Target, an ATP-binding protein from Chloroflexota: MPGNLRGQLEEARRRREVEQREFERQQAALHNGDIARGVHQRILIVGPCASGKSALVEALRQQGYNAHSAAQEHSHVKTMWLMNKPSHLIYLEVGIEAIKRRRNISWGAEYLQEENLRLAHARVHADCIINTDNLTPEQVVARALTFLHEAGLRE

Starting nanobody, numbered sequentially along the chain: QVQLQESGGGLVQAGGSLRLSCTVSGRTFGIHKMGWFRQAAGKGREFVAAMRWSTGGTYHTDSVKGRFTISKDSAKNTMYLQMNSLKPEDTAVYYCAHLTRTSSGDTTRRYYNWGQGTQVTVSS

Nothing here was measured; every structure and every effect on binding is a prediction.

K33H+Y59L+L99N changed one residue in each of the binder's three CDR loops. The starting design had no reliable pose, so the old residues had no known partners. Scored against the target, the variant showed a predicted loss in affinity. It had no reliable pose either, and the starting design remained the best so far.

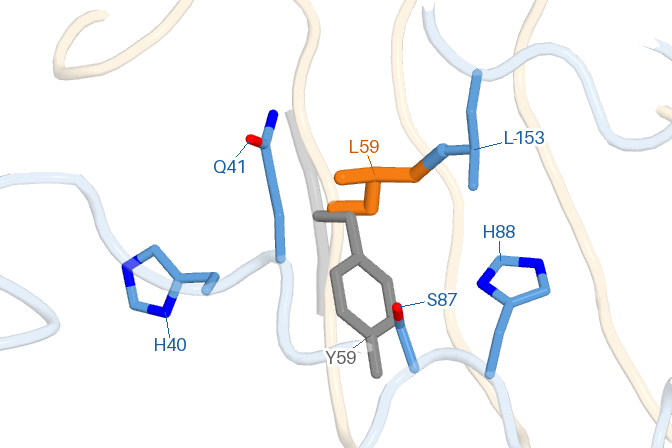
Y59L near target H40, Q41, S87 and H88, with old side chains gray, new ones orange and target residues blue. Each close-up shows one of several predicted models, with close polar atoms joined by dashes; the text counts only contacts that most of the models share.

R101W+R110E replaced two CDR3 arginines, neither with known contacts, with an aromatic and an acid. The variant was predicted to bind less strongly than the start. Its placement stayed uncertain, leaving no contacts to explain the drop.

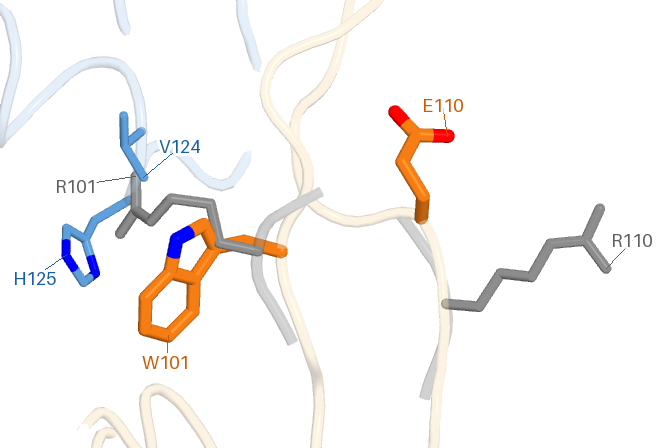
R101W+R110E beside target V124 and H125.

H32W+D106S+R110Y put a large ring in CDR1 and removed two charges from CDR3, again with no old contacts to go on. This form of the binder was predicted to grip the target less tightly. No dependable interface appeared.

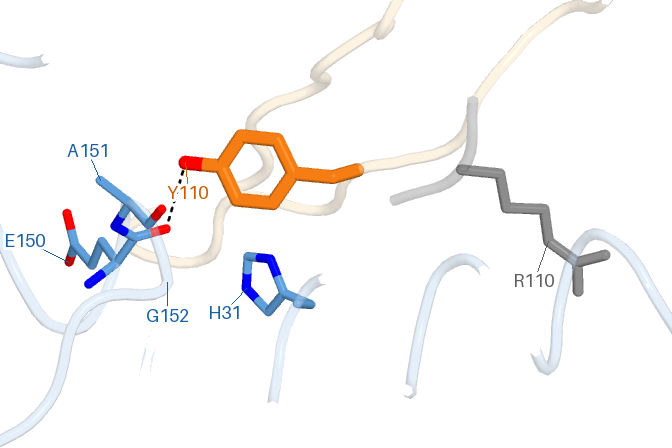
R110Y near target H31, E150, A151 and G152.

Y59W+R101H enlarged a CDR2 aromatic and shortened a CDR3 side chain, both without assigned partners. The computed result was a loss in affinity against the start. The pose remained unresolved, so neither change could be singled out.

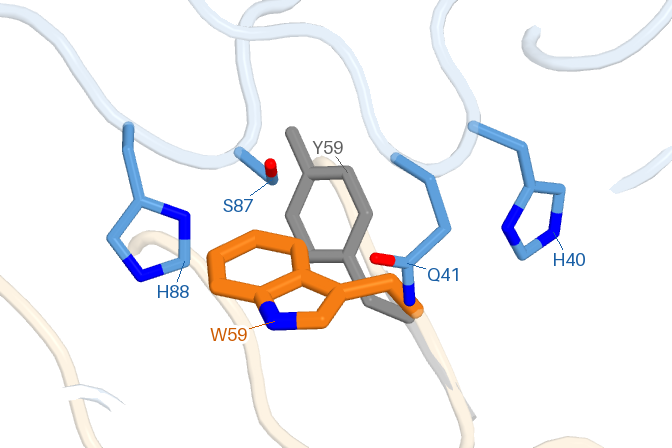
Y59W near target H40, Q41, S87 and H88.

R101Q+R109D made one unplaced CDR3 arginine neutral and another acidic. The variant was expected to bind less strongly. It found no clear position on the target.

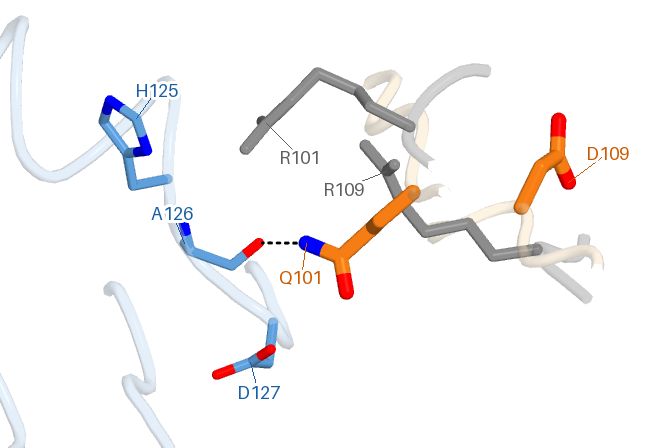
R101Q+R109D with target H125, A126 and D127.

Y59L+R110S put smaller side chains into CDR2 and CDR3, where the old partners were unknown. This form was expected to hold the target less tightly than the start. Its pose was too uncertain to suggest why.

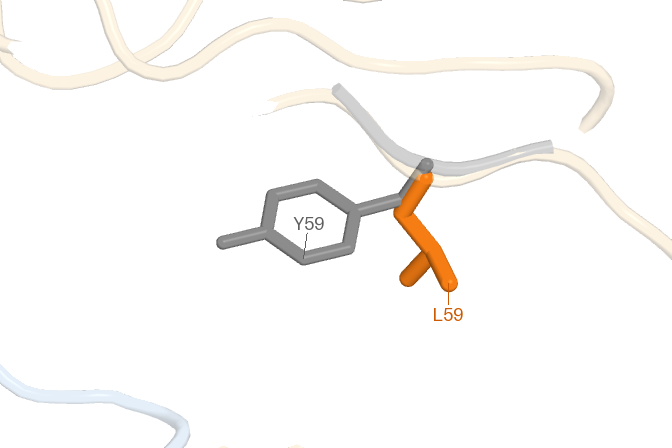
Y59L, with no target residue close enough to draw.

R101T+R109K swapped the unplaced CDR3 arginines for a small polar residue and a lysine, which retained one charge. The prediction was a loss in affinity. Again the binder did not settle anywhere.

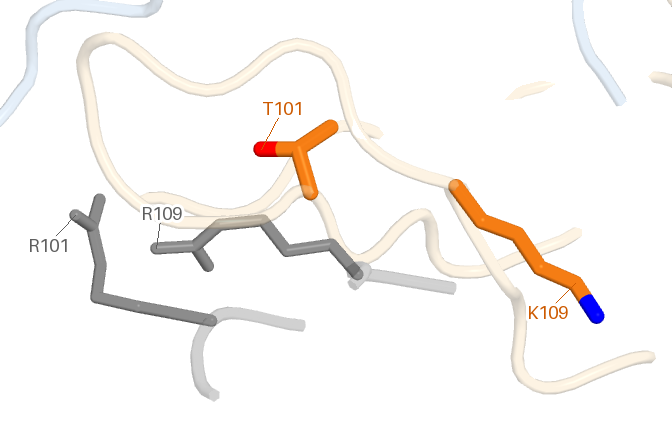
R101T+R109K, with no target residue within drawing distance.

G30S+S54R+R101Y added bulk to all three loops, at positions with no established contacts. The variant was modelled as binding less strongly. No trustworthy pose emerged, and the starting design was still the best so far.

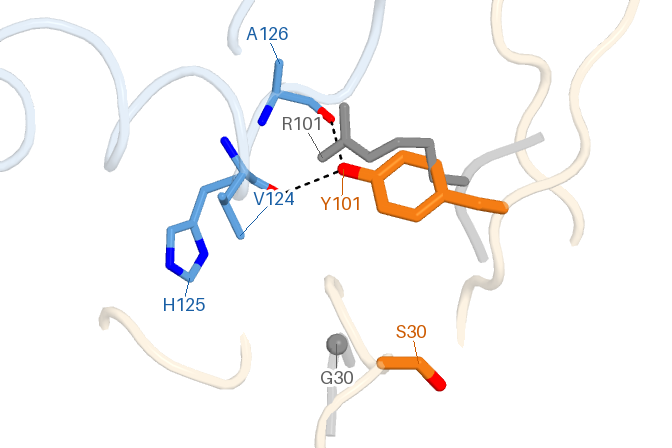
G30S and R101Y near target V124, H125 and A126.

I31T+T108S+R110L trimmed a CDR1 and a CDR3 side chain and made a CDR3 arginine hydrophobic; none had known partners. This form was predicted to grip the target far more tightly and became the best design so far.

A defined pose appeared. Binder T31 rested against target V124 and H125. S108 paired backbone to backbone with I129, on a target strand, and made a further hydrogen bond to that residue's main chain. L110 lay against F147 on a target helix. Leucine plausibly suited this aromatic surface better than arginine, or than the glutamate, tyrosine and serine tried earlier, but no variant isolated any of these changes.

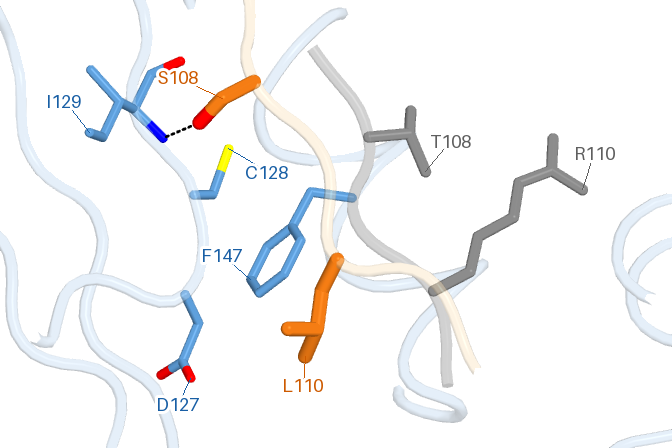
T108S and R110L with target D127, C128, I129 and F147.

S54E+G57L changed CDR2, where S54 only grazed target H125 and G57 had no lasting contact. Scored against the target, it gave a predicted gain in affinity, and both changes were carried forward.

E54 lay against H125 and hydrogen-bonded to it, while L57 covered target loop residues K85 and P86. The longer side chains probably reached surface that serine and glycine could not. The pose also shifted: binder H60 gained a backbone hydrogen bond to target Q41, L110 met target D127, and binder Y112 lost its bond to the backbone of E150.

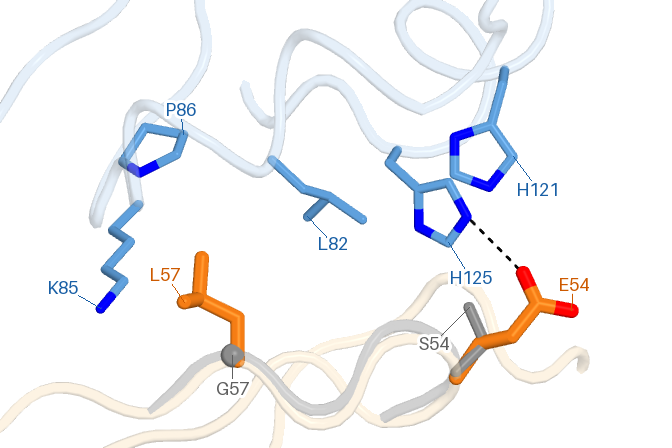
S54E+G57L among target L82, K85, P86, H121 and H125.

D106S+R109L removed two CDR3 charges. D106 had paired with the backbone of target N131, touched L135 and formed a salt bridge with R143; R109 had formed one with target E150. The variant was predicted to bind less strongly than the best design so far and was dropped.

In a shifted pose, S106 made no stable contact, L109 leaned on target C128, and binder T107 left R143. The new hydrophobic contact apparently could not replace the charge pairs with the target helix.

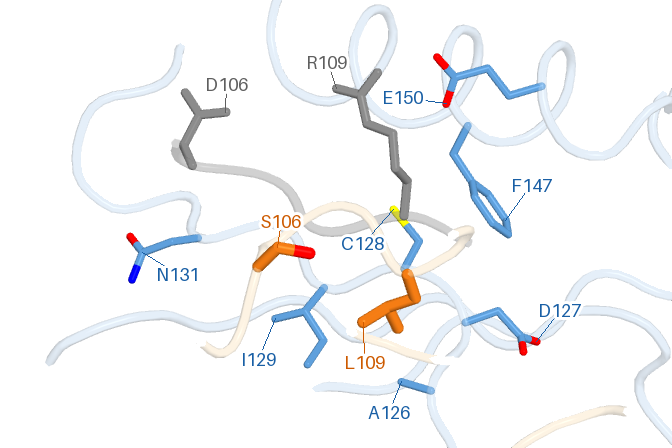
D106S+R109L with target C128, I129, N131, F147 and E150.

Y59W+L99I altered CDR2 and CDR3. Y59 had rested on target Q41, S87 and H88 and hydrogen-bonded to the S87 backbone, whereas L99 had no consistent partner. This form was modelled to grip more tightly and became the best design so far.

W59 touched only S87, and I99 still had no consistent partner. The pose moved, costing the hydrogen bonds from binder H60 to target Q41 and from R101 to the V124 backbone. The contacts did not explain the gain. Y59W had also been part of a losing variant, with a different companion change and a different parent.

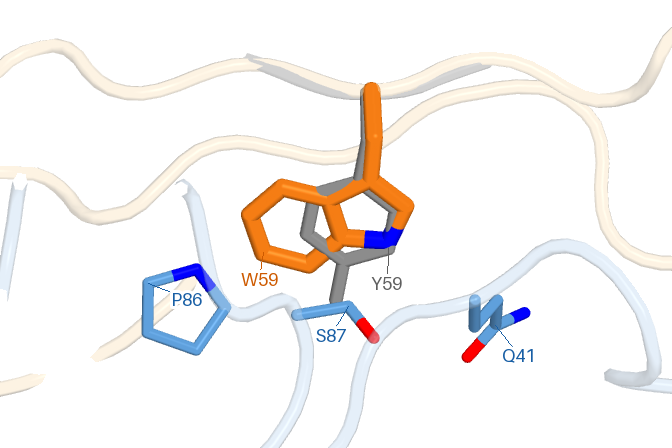
Y59W beside target Q41, P86 and S87.

L57I+D106Y+L110N changed three interface residues. L57 had covered target K85 and P86, D106 had held N131 and R143, and L110 had lain against D127 and F147. The computed outcome was a large loss in affinity, and the changes were discarded.

I57 kept the same partners. Y106, however, only brushed the target strand and R143, and N110 hardly reached D127, F147 or A151. Binder R52 also lost contact with target W81. The likeliest costs were the missing salt bridge and backbone pairing, and a polar amide facing a hydrophobic ring.

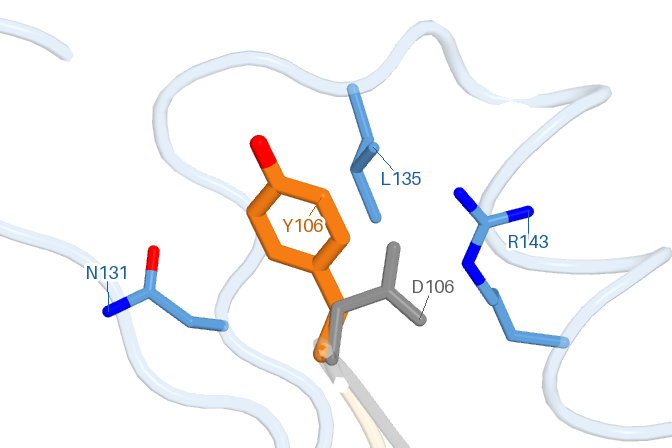
D106Y with target N131, L135 and R143.

R52K+D106L+T107V touched CDR2 and CDR3. R52 had rested on target W81, hydrogen-bonded to the backbones of P86, S87 and H125, and formed a salt bridge with D127. D106 had held N131 and R143, with T107 also against R143. The variant was expected to bind far less strongly and was set aside.

It no longer had a reliable pose. Lysine keeps the charge but cannot donate as many hydrogen bonds as arginine's flat guanidinium group, and leucine cannot form a salt bridge. Either could have undone the interface, and the part played by V107 was unknown.

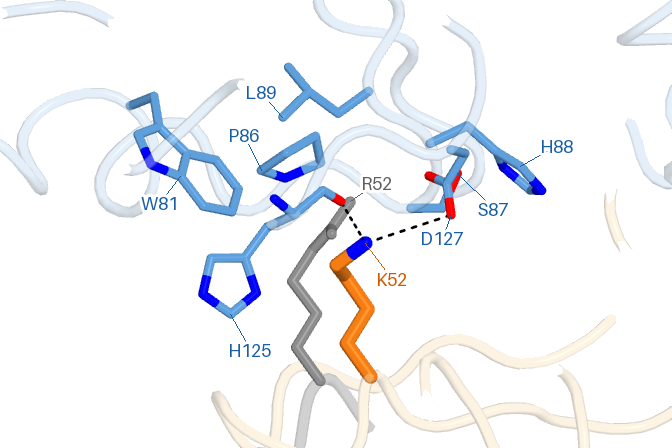
R52K among target W81, P86, S87, H125 and D127.

T31I+R52Y restored the original CDR1 isoleucine and put an aromatic in CDR2. T31 had sat against target V124 and H125, and R52 had tied together W81, D127 and the nearby backbone. This form was predicted to grip less tightly and was not kept.

The pose shifted, and I31 had no persistent contact. Y52 lay on H125 and D127 and hydrogen-bonded to D127 and the L89 backbone. Binder H32 picked up H125 and D127, and R101 regained its bond to V124. These additions apparently fell short of replacing the arginine's network and the T31 contact.

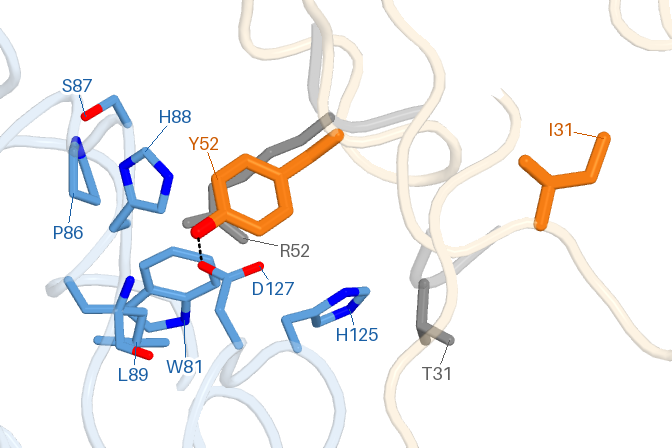
T31I+R52Y with target W81, S87, L89, H125 and D127.

R101Q+Y112W changed CDR3. R101 had hydrogen-bonded to the backbones of target R123 and A126 and lain along D127 and I129, while Y112 only skimmed A151. Scored against the target, it showed a large predicted loss in affinity and was dropped.

Q101 kept A126 and D127 but lost R123 and I129. W112 merely grazed E150 and A151, though binder L110 gained contact with A151. The shorter, neutral glutamine probably could not span arginine's site, but a cost from tryptophan could not be excluded.

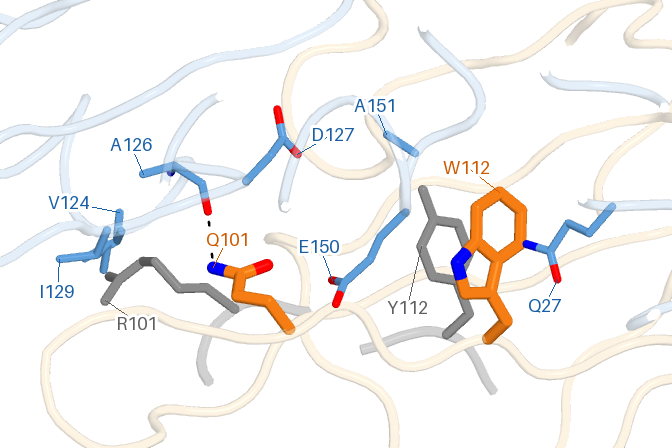
R101Q+Y112W with target V124, A126, D127, I129, E150 and A151.

The best design overall carried I31T+S54E+G57L+Y59W+L99I+T108S+R110L. It had a well-defined modelled interface and was predicted to bind far more strongly than the start.

Final sequence: QVQLQESGGGLVQAGGSLRLSCTVSGRTFGTHKMGWFRQAAGKGREFVAAMRWETGLTWHTDSVKGRFTISKDSAKNTMYLQMNSLKPEDTAVYYCAHITRTSSGDTSRLYYNWGQGTQVTVSS

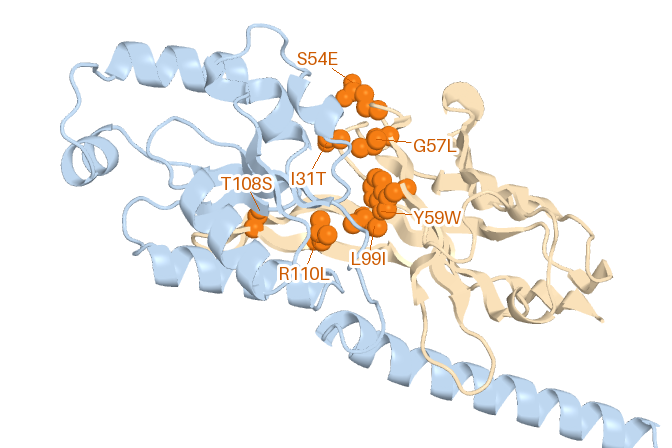
The whole final complex, with the target pale blue, the binder pale orange and the side chains that differ from the start as orange spheres.

Because changes always came in groups, the preferences at single positions remained inferences. The predictions favored long, basic side chains around target D127: binder R52 and K33 formed salt bridges with it, while R52 and R101 bonded to the surrounding backbone. Along the target strand, they favored backbone pairing from a small S108 to I129 and from D106 to N131. On the neighboring helix, they favored complementary charges, D106 to R143 and R109 to E150, with hydrophobic L110 against F147.

Elsewhere, the favored design had a small T31 against target V124 and H125, a hydrogen-bonding E54 at H125, and an aliphatic L57 over K85 and P86. W59 and I99 were favored together, for no clear reason. The predictions argued against variants that replaced R52 or R101, removed the charges at 106 or 109, or put a polar side chain opposite F147.